# An antibody Fv against a putative Se/S carrier protein

A histidine on a helix, with a threonine beside it and an isoleucine and a leucine a turn away, was the landmark of this site. The target was the putative Se/S carrier protein-like domain-containing protein from Eubacteriales, possibly a single domain of it.

Target sequence: MKKYVLSFNSTHHAILAEGVFKSEAIEYKMIPTPRHVSLSCGLSIVFSKDDLDKVNKLIEEKKIEGEVFDY

Starting Fv: VH: QVQLVQSGAEVKKPGSSVKVSCKASGGTSTNSATHWVRQAPGQGLEWMGEIIPSYDYADYNQRFKGRVTITADESTSTAYMELSSLRSEDTAVYYCARLLLIDGKFVIDIWGQGTLVTVSS VL: DIVMTQTPLSLSVTPGQPASISCRSSQSLVLSNGNSNLHWYLQKPGQSPQLLIYEASNRASGVPDRFSGSGSGTDFTLKISRVEAEDVGVYYCMQFYQSPHTFGQGTKLEIK

Predicted complex (target, then binder):
Amino acid sequence: MKKYVLSFNSTHHAILAEGVFKSEAIEYKMIPTPRHVSLSCGLSIVFSKDDLDKVNKLIEEKKIEGEVFDY
Amino acid sequence: QVQLVQSGAEVKKPGSSVKVSCKASGGTSTNSATHWVRQAPGQGLEWMGEIIPSYDYADYNQRFKGRVTITADESTSTAYMELSSLRSEDTAVYYCARLLLIDGKFVIDIWGQGTLVTVSS
Amino acid sequence: DIVMTQTPLSLSVTPGQPASISCRSSQSLVLSNGNSNLHWYLQKPGQSPQLLIYEASNRASGVPDRFSGSGSGTDFTLKISRVEAEDVGVYYCMQFYQSPHTFGQGTKLEIK
């Protein structure tokens, strides 16, 4: 299954995003930020391609402050 | 209603270590990051780092990495900051601070009373 | 690291007169929602810092409406429309945009 990582500039954005994933019932795992990601926060969220459109919509709606990268 | 109560003032010799505690009490709060900020006498505020106990994750200001260790005990709602190899310039008031959720955003709004650490020979 | 520069570093103000404090960041603090992740704190003599303004322009609970914040991106201003004796202390701006989080040097406000 293809996966993506949501990464952040700060830890408080990661905490807020996890809360949104929970409320939206999106399956996810908190991971250390992969080395290919240049954002400064060391916490990221990995999630399935099946949820990519939903996550992108949450970012567009400004409910999440983060950036999506390939896992 | 969340209150942060820090351990008392300490006088330390150069080369030693200090460990400051920060206990959260009162009210209901979401477990979130605890931040540490210090202030040398007559100087400004300096962010040292943070811990998020639920993720077993700590992040440090690079200038303190190697001398600062931040830990937490979720069962007692207490965070700790340990600074090693103390020097006279580490004389400061050390604050812990926590986030308050305002309009869907976390902001540092809850501060401990501060702990004076004096490093002198 | 994001450098936060405050001006002036000291103000002496006659009671009832306005005051204005500038904060400039070395890079943009703009979030994707268009707001800037810049906060203002007041540290009264002998006290811990207290939040005044969050995200550039929002007053924290209990902060008098004579305090206002403005600006976006890299340039921010805190204004006090009529300074009162209780406003004495040191004002700090802080970026909460990325780690390591950084403060301005502080602006000391005194009453003439």
């Amino acid at each position: 299954m293809k996966k993506y990582v949501l990464s952040f500039n700060s830890t408080h954005h990661a905490i807020l995003a996890e809360g949104v994933f929970k409320s939206e019932a999106i399956e996810y795992k908190m991971i250390p930020t992969p080395r290919h990601v240049s954002l400064s926060c060391g916490l990221s969220i990995v999630f399935s391609k099946d949820d990519l459109d939903k996550v992108n919509k949450l970012i567009e709606e400004k409910k999440i402050e983060g950036e999506v990268f390939d896992y | 209603q969340v209150q942060l109560v820090q351990s008392g003032a300490e006088v330390k010799k150069p080369g030693s270590s200090v460990k400051v505690s920060c206990k959260a009490s009162g009210g209901t709060s979401t477990n979130s990051a605890t931040h540490w900020v210090r202030q040398a006498p007559g100087q400004g505020l300096e962010w040292m780092g943070e811990i998020i106990p639920s993720y077993d994750y700590a992040d440090y200001n690079q200038r303190f990495k190697g001398r600062v260790t931040i830990t937490a005990d979720e069962s007692t709602s207490t965070a700790y900051m340990e600074l090693s190899s103390l020097r006279s310039e580490d004389t400061a008031v050390y604050y812990c601070a926590r986030l308050l959720l305002i309009d869907g955003k976390f902001v540092i709004d809850i501060w401990g009373q501060g702990t004076l650490v004096t490093v002198s020979s | 690291d994001i450098v936060m520069t405050q001006t002036p570093l000291s103000l002496s103000v006659t009671p009832g007169q306005p005051a204005s404090i500038s904060c400039r960041s070395s890079q943009s603090l703009v979030l994707s929602n268009g707001n800037s992740n810049l906060h203002w704190y007041l540290q009264k003599p002998g006290q811990s810092p207290q939040l005044l303004i969050y995200e550039a322009s929002n007053r924290a609970s209990g902060v008098p409406d004579r305090f206002s914040g403005s600006g976006s991106g890299t340039d921010f201003t805190l204004k006090i429309s009529r300074v009162e004796a209780e406003d004495v202390g040191v004002y700090y701006c802080m970026q909460f945009y990325q780690s390591p989080h950084t403060f301005g040097q502080g602006t000391k406000l005194e009453i003439k």

Nothing was measured experimentally: all structures and binding effects were computed. Numbering ran sequentially along each chain, not by an antibody scheme, with binder residues labelled heavy or light.

## Threonine in place of light Phe96

Threonine in place of light Phe96, in CDR-L3, came out behind the starting design in the prediction. The phenylalanine had rested against target His12 and hydrogen-bonded to it through the backbone. The variant could not be placed reliably, perhaps because threonine was too short to cover the histidine.

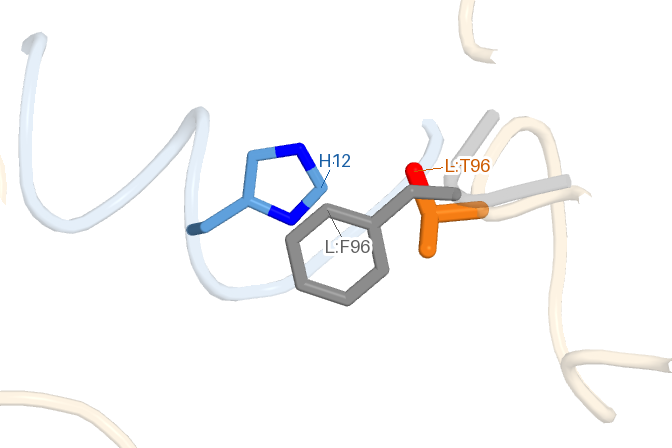
Threonine (orange) in place of light Phe96 (gray), overlaid on the earlier pose, with target His12 (blue). Only one of the repeated predictions is pictured each time, with dashes for its possible hydrogen bonds; a bond that most other predictions lack is treated as absent in the text.

## Tyrosine in place of light Phe96

Tyrosine in place of light Phe96 was also a poorer predicted binder, with no dependable binding mode. It kept a ring to offer target His12, so the added hydroxyl may have lacked room or a partner.

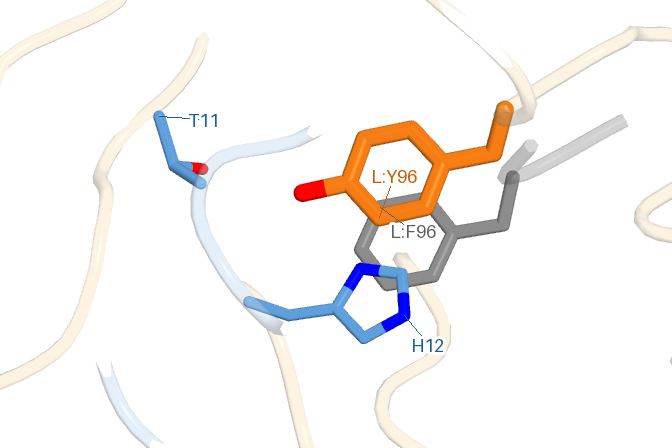
Tyrosine in place of light Phe96, with target Thr11 and His12.

## Proline in place of light Ser32

Proline in place of light Ser32, in CDR-L1, was predicted to be harmful. The serine had made backbone hydrogen bonds to target Lys62 and Glu65, and a side-chain bond to the same glutamate. The new geometry was uncertain, but proline's rigid ring and missing amide hydrogen could have disrupted the backbone bonding.

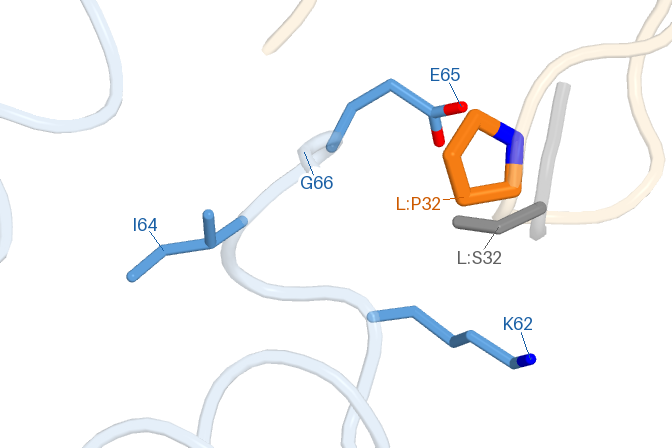
Proline in place of light Ser32, overlaid on the earlier pose, with target Lys62, Ile64 and Glu65.

## Histidine in place of heavy Glu50

With histidine in place of heavy Glu50, in CDR-H2, predicted affinity was far lower. The glutamate had touched target Thr11 and hydrogen-bonded to it. No trustworthy complex emerged, and the ring was probably a poor substitute for a flexible carboxylate beside the threonine's hydroxyl.

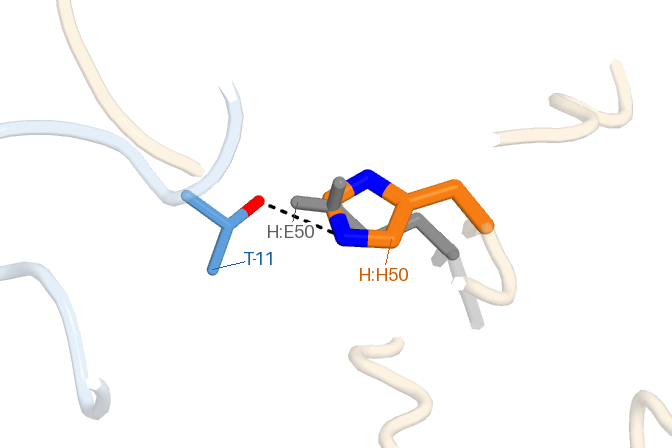
Histidine in place of heavy Glu50, with target Thr11.

## Phenylalanine in place of heavy Tyr57

Phenylalanine in place of heavy Tyr57, in CDR-H2, was predicted to be harmless, though it was not kept. The ring still lay against target Thr11, Gly42 and Leu43. The hydrogen bond to the target Gly42 backbone disappeared, as did one from light Tyr97 to target Asn9, suggesting that both were dispensable.

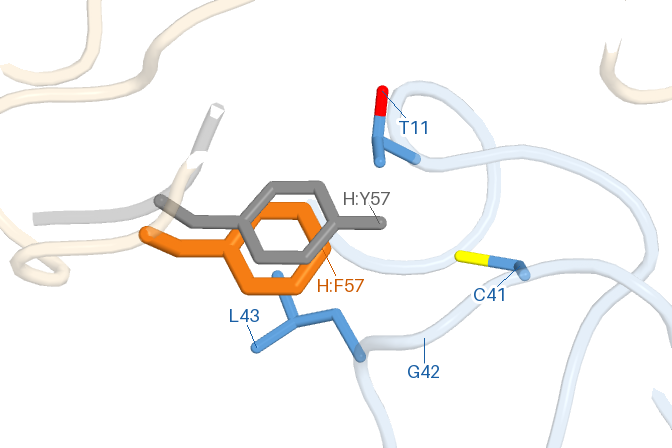
Phenylalanine in place of heavy Tyr57, with target Thr11, Gly42 and Leu43.

## Serine in place of heavy Ile52, threonine in place of light Phe96

Serine in place of heavy Ile52, in CDR-H2, together with threonine in place of light Phe96, gave a poorer predicted binder. The isoleucine had covered target Thr11 and Ile15, and the phenylalanine target His12, but the new contacts could not be established. The threonine had already fallen behind alone, leaving the serine's effect unclear.

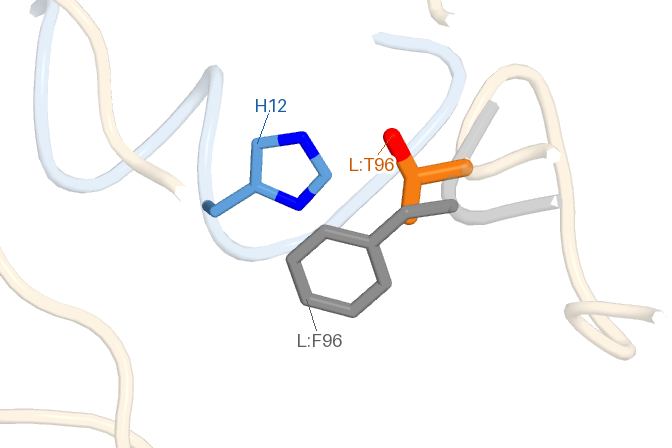
Threonine in place of light Phe96 in the double variant, with target His12.

## Glycine in place of light Ser32

Glycine in place of light Ser32 came out about level in the prediction and was not carried forward. Of the serine's bonds to target Lys62 and Glu65, only the backbone bond to the glutamate survived. Alongside the proline result, this suggested that the backbone mattered more than the hydroxyl.

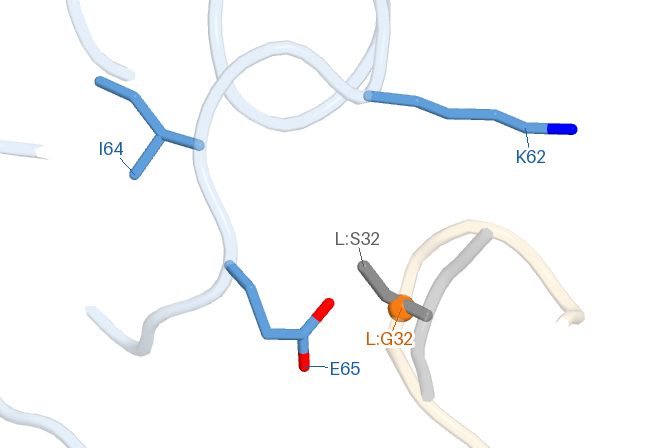
Glycine in place of light Ser32, with target Lys62, Ile64 and Glu65.

## Glycine in place of light His101

Glycine in place of light His101, in CDR-L3, left predicted affinity about the same and was not adopted. The histidine had only grazed target Ser10 and His12, and glycine made no lasting contact. Elsewhere, gains may have offset losses. Heavy Leu99 reached target His12 and light Phe96 reached target Ser10, while the hydrogen bonds from the light Phe96 backbone to target His12 and from light Tyr97 to target Asn9 were lost.

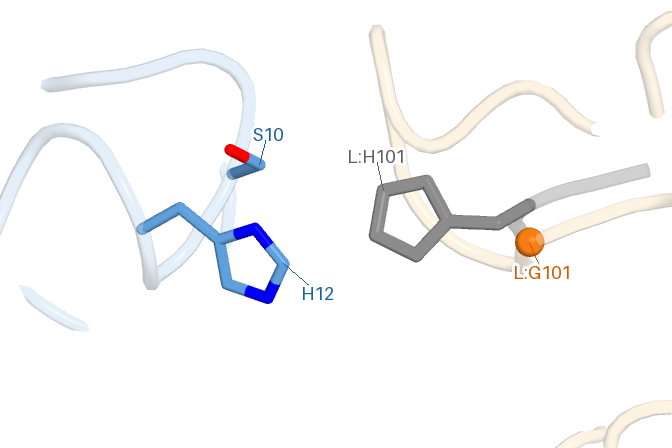
Glycine in place of light His101, with target Ser10 and His12.

## Valine in place of heavy Tyr55

With valine in place of heavy Tyr55, in CDR-H2, the Fv was expected to be a much weaker binder. The tyrosine had hydrogen-bonded to target Glu18 while lying across that residue and target Met30 and Leu43. The variant's placement was unreliable, and a short side chain without a hydroxyl presumably could do neither job.

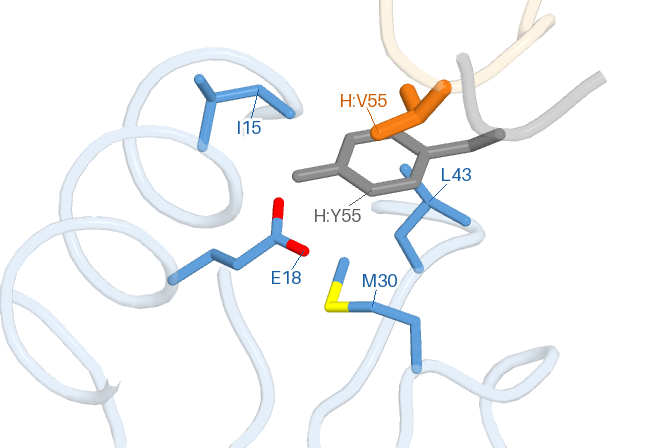
Valine in place of heavy Tyr55, with target Ile15, Glu18, Met30 and Leu43.

## Glutamate in place of heavy Phe106

Glutamate in place of heavy Phe106, in CDR-H3, came out behind in the prediction. The ring had sat on target His12, Ile15 and Leu16. No clear arrangement replaced it, plausibly because burying a charge against this largely hydrophobic helix face was costly.

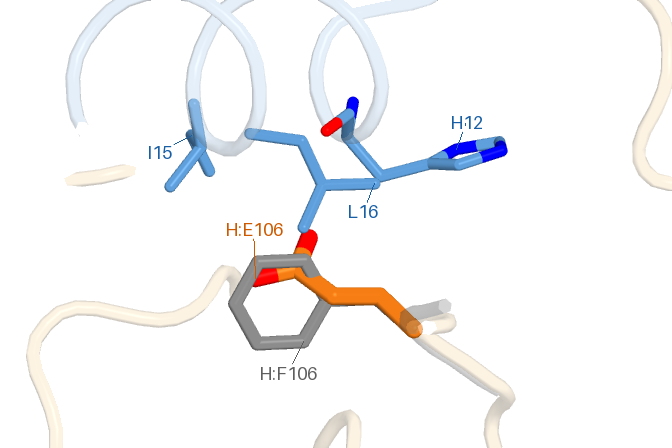
Glutamate in place of heavy Phe106, overlaid on the earlier pose, with target His12, Ile15 and Leu16.

## Leucine in place of heavy Phe106

Leucine in place of heavy Phe106 was a better predicted binder and replaced the starting design as the running best. Like the phenylalanine, it touched target His12, Ile15 and Leu16, so the contacts alone did not explain the gain. A smaller aliphatic group may have fitted the helix more comfortably.

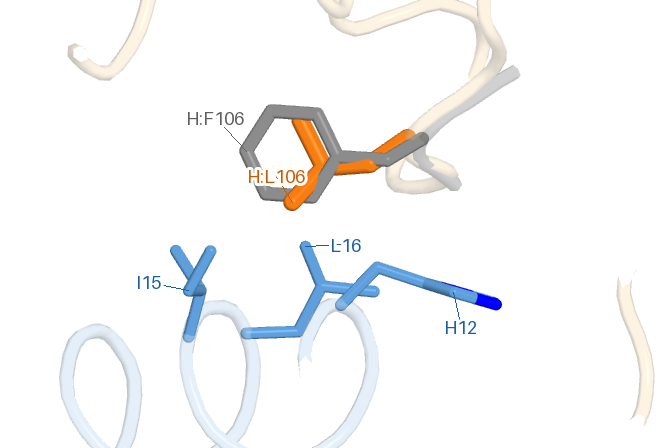
Leucine in place of heavy Phe106, with target His12, Ile15 and Leu16.

## Tyrosine in place of light Phe96, alongside heavy Leu106

Tyrosine in place of light Phe96, now made in the new running best, came out far behind in the prediction. Where phenylalanine had held target His12, the tyrosine's position again remained unresolved, strengthening the inference that a hydroxyl did not suit this spot.

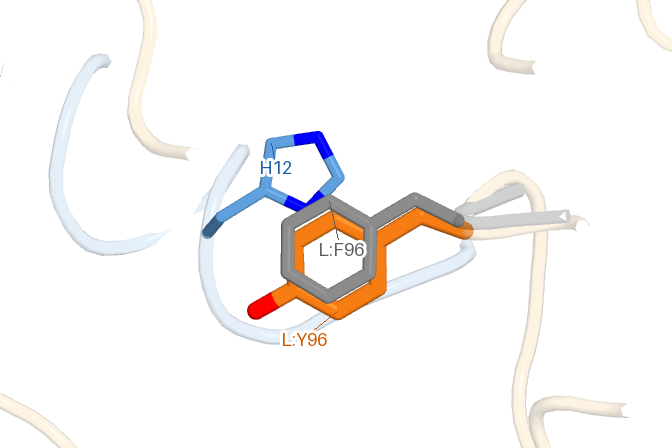
Tyrosine in place of light Phe96, with target His12.

## Serine in place of heavy Leu106, lysine in place of light Leu31

Serine in place of heavy Leu106 and lysine in place of light Leu31, in CDR-L1, were together predicted to be very harmful. The heavy leucine had covered target His12, Ile15 and Leu16, and the light one had leaned on target Glu65. No credible complex was found. Lost hydrophobic packing was a plausible cause, but neither mutation was tested alone.

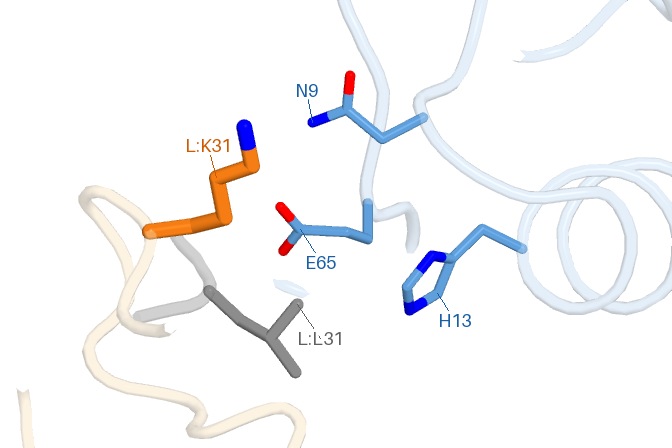
Lysine in place of light Leu31, overlaid on the earlier pose, with target Asn9, His13 and Glu65.

## Asparagine in place of light Ser99

Asparagine in place of light Ser99, in CDR-L3, was predicted to be helpful and joined heavy Leu106 in the running best. The serine had merely brushed target Asn9 and Ser40. The asparagine's amide hydrogen-bonded to both the backbone and side chain of target Thr11, while its backbone bonded to target Ser40 and the backbone of target Asn9. An amide able to donate and accept seemed well matched to this polar start of the helix.

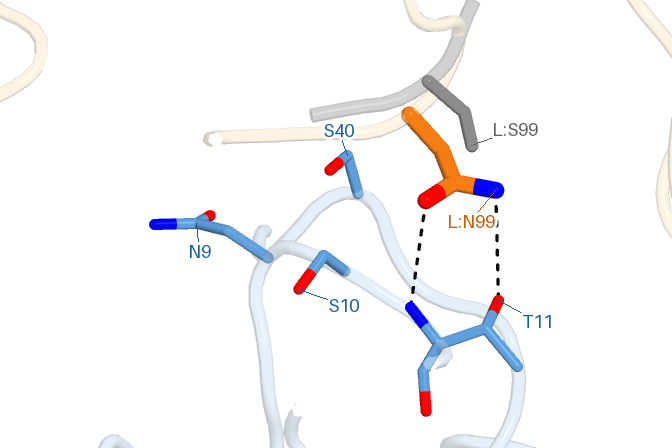
Asparagine in place of light Ser99, with target Asn9, Ser10, Thr11 and Ser40.

## Valine in place of heavy Ile52, aspartate in place of light Asn33

With valine in place of heavy Ile52 and aspartate in place of light Asn33, in CDR-L1, predicted affinity was higher, and both entered the running best. The valine kept the contact with target Ile15 but gave up target Thr11. The aspartate lay against target Lys62, as the asparagine had. Charge attraction might have helped, although no salt bridge appeared and neither mutation could be credited separately.

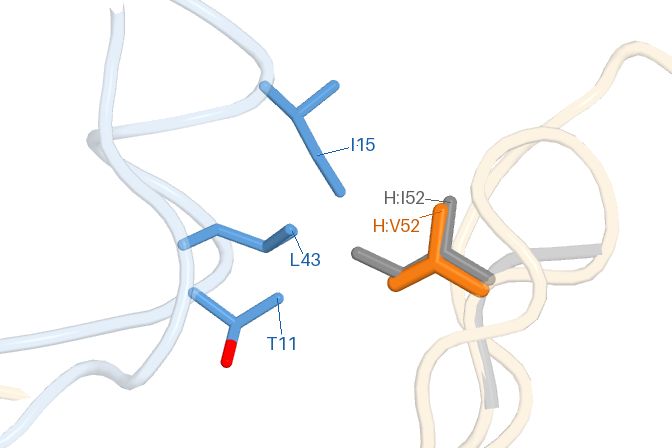
Valine in place of heavy Ile52, with target Thr11, Ile15 and Leu43.

## Threonine in place of light Asn37, aspartate in place of light Asn99

The variant with threonine in place of light Asn37, in CDR-L1, and aspartate in place of light Asn99 was expected to be a weaker binder. The threonine lost the hydrogen bond to target His12 and found no stable substitute. The aspartate kept the backbone bond to target Asn9 and touched target Ser10, but no longer bonded to target Thr11 or Ser40. Either mutation could have caused the decline.

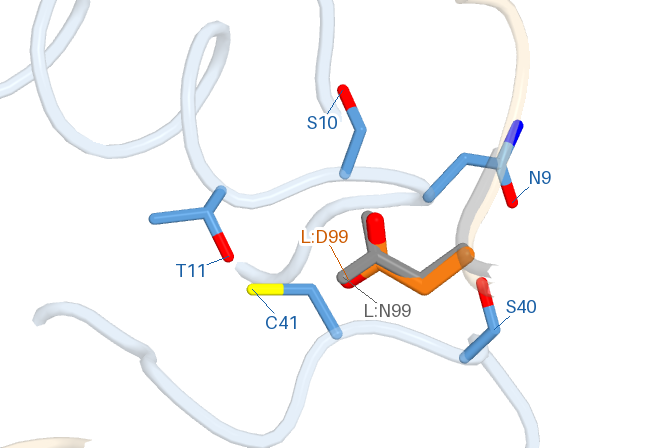
Aspartate in place of light Asn99, with target Asn9, Ser10, Thr11 and Ser40.

## What the predictions favored

The best design overall carried heavy Val52 and Leu106 with light Asp33 and Asn99. It came out far ahead of the start in the prediction, with a confidently modelled interface.

Final Fv: VH: QVQLVQSGAEVKKPGSSVKVSCKASGGTSTNSATHWVRQAPGQGLEWMGEIVPSYDYADYNQRFKGRVTITADESTSTAYMELSSLRSEDTAVYYCARLLLIDGKLVIDIWGQGTLVTVSS VL: DIVMTQTPLSLSVTPGQPASISCRSSQSLVLSDGNSNLHWYLQKPGQSPQLLIYEASNRASGVPDRFSGSGSGTDFTLKISRVEAEDVGVYYCMQFYQNPHTFGQGTKLEIK

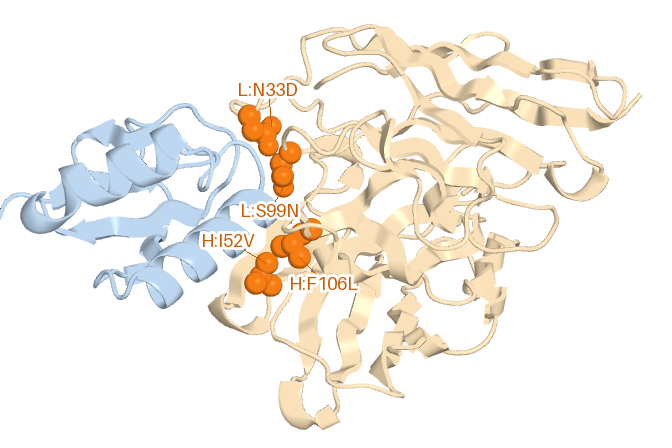
The final complex, with the target pale blue, the binder pale orange and the side chains differing from the start as orange spheres.

Around target His12, Ile15 and Leu16, the predictions favored hydrophobic cover: leucine at heavy 106, phenylalanine at light 96 and, less certainly, valine at heavy 52. Tyrosine at heavy 55 suited the mixed surface of target Glu18, Met30 and Leu43, while heavy 57 accepted a ring with or without a hydroxyl.

For target Thr11, they favored hydrogen bonds from glutamate at heavy 50 and asparagine at light 99. Target Glu65 appeared to want an available backbone amide at light 32. Light Asn37 beside target His12 and light Asp33 beside target Lys62 had support only from paired mutations.

The changes predicted to be worth avoiding were glutamate at heavy 106, tyrosine or threonine at light 96, proline at light 32, histidine at heavy 50 and a short side chain such as valine at heavy 55.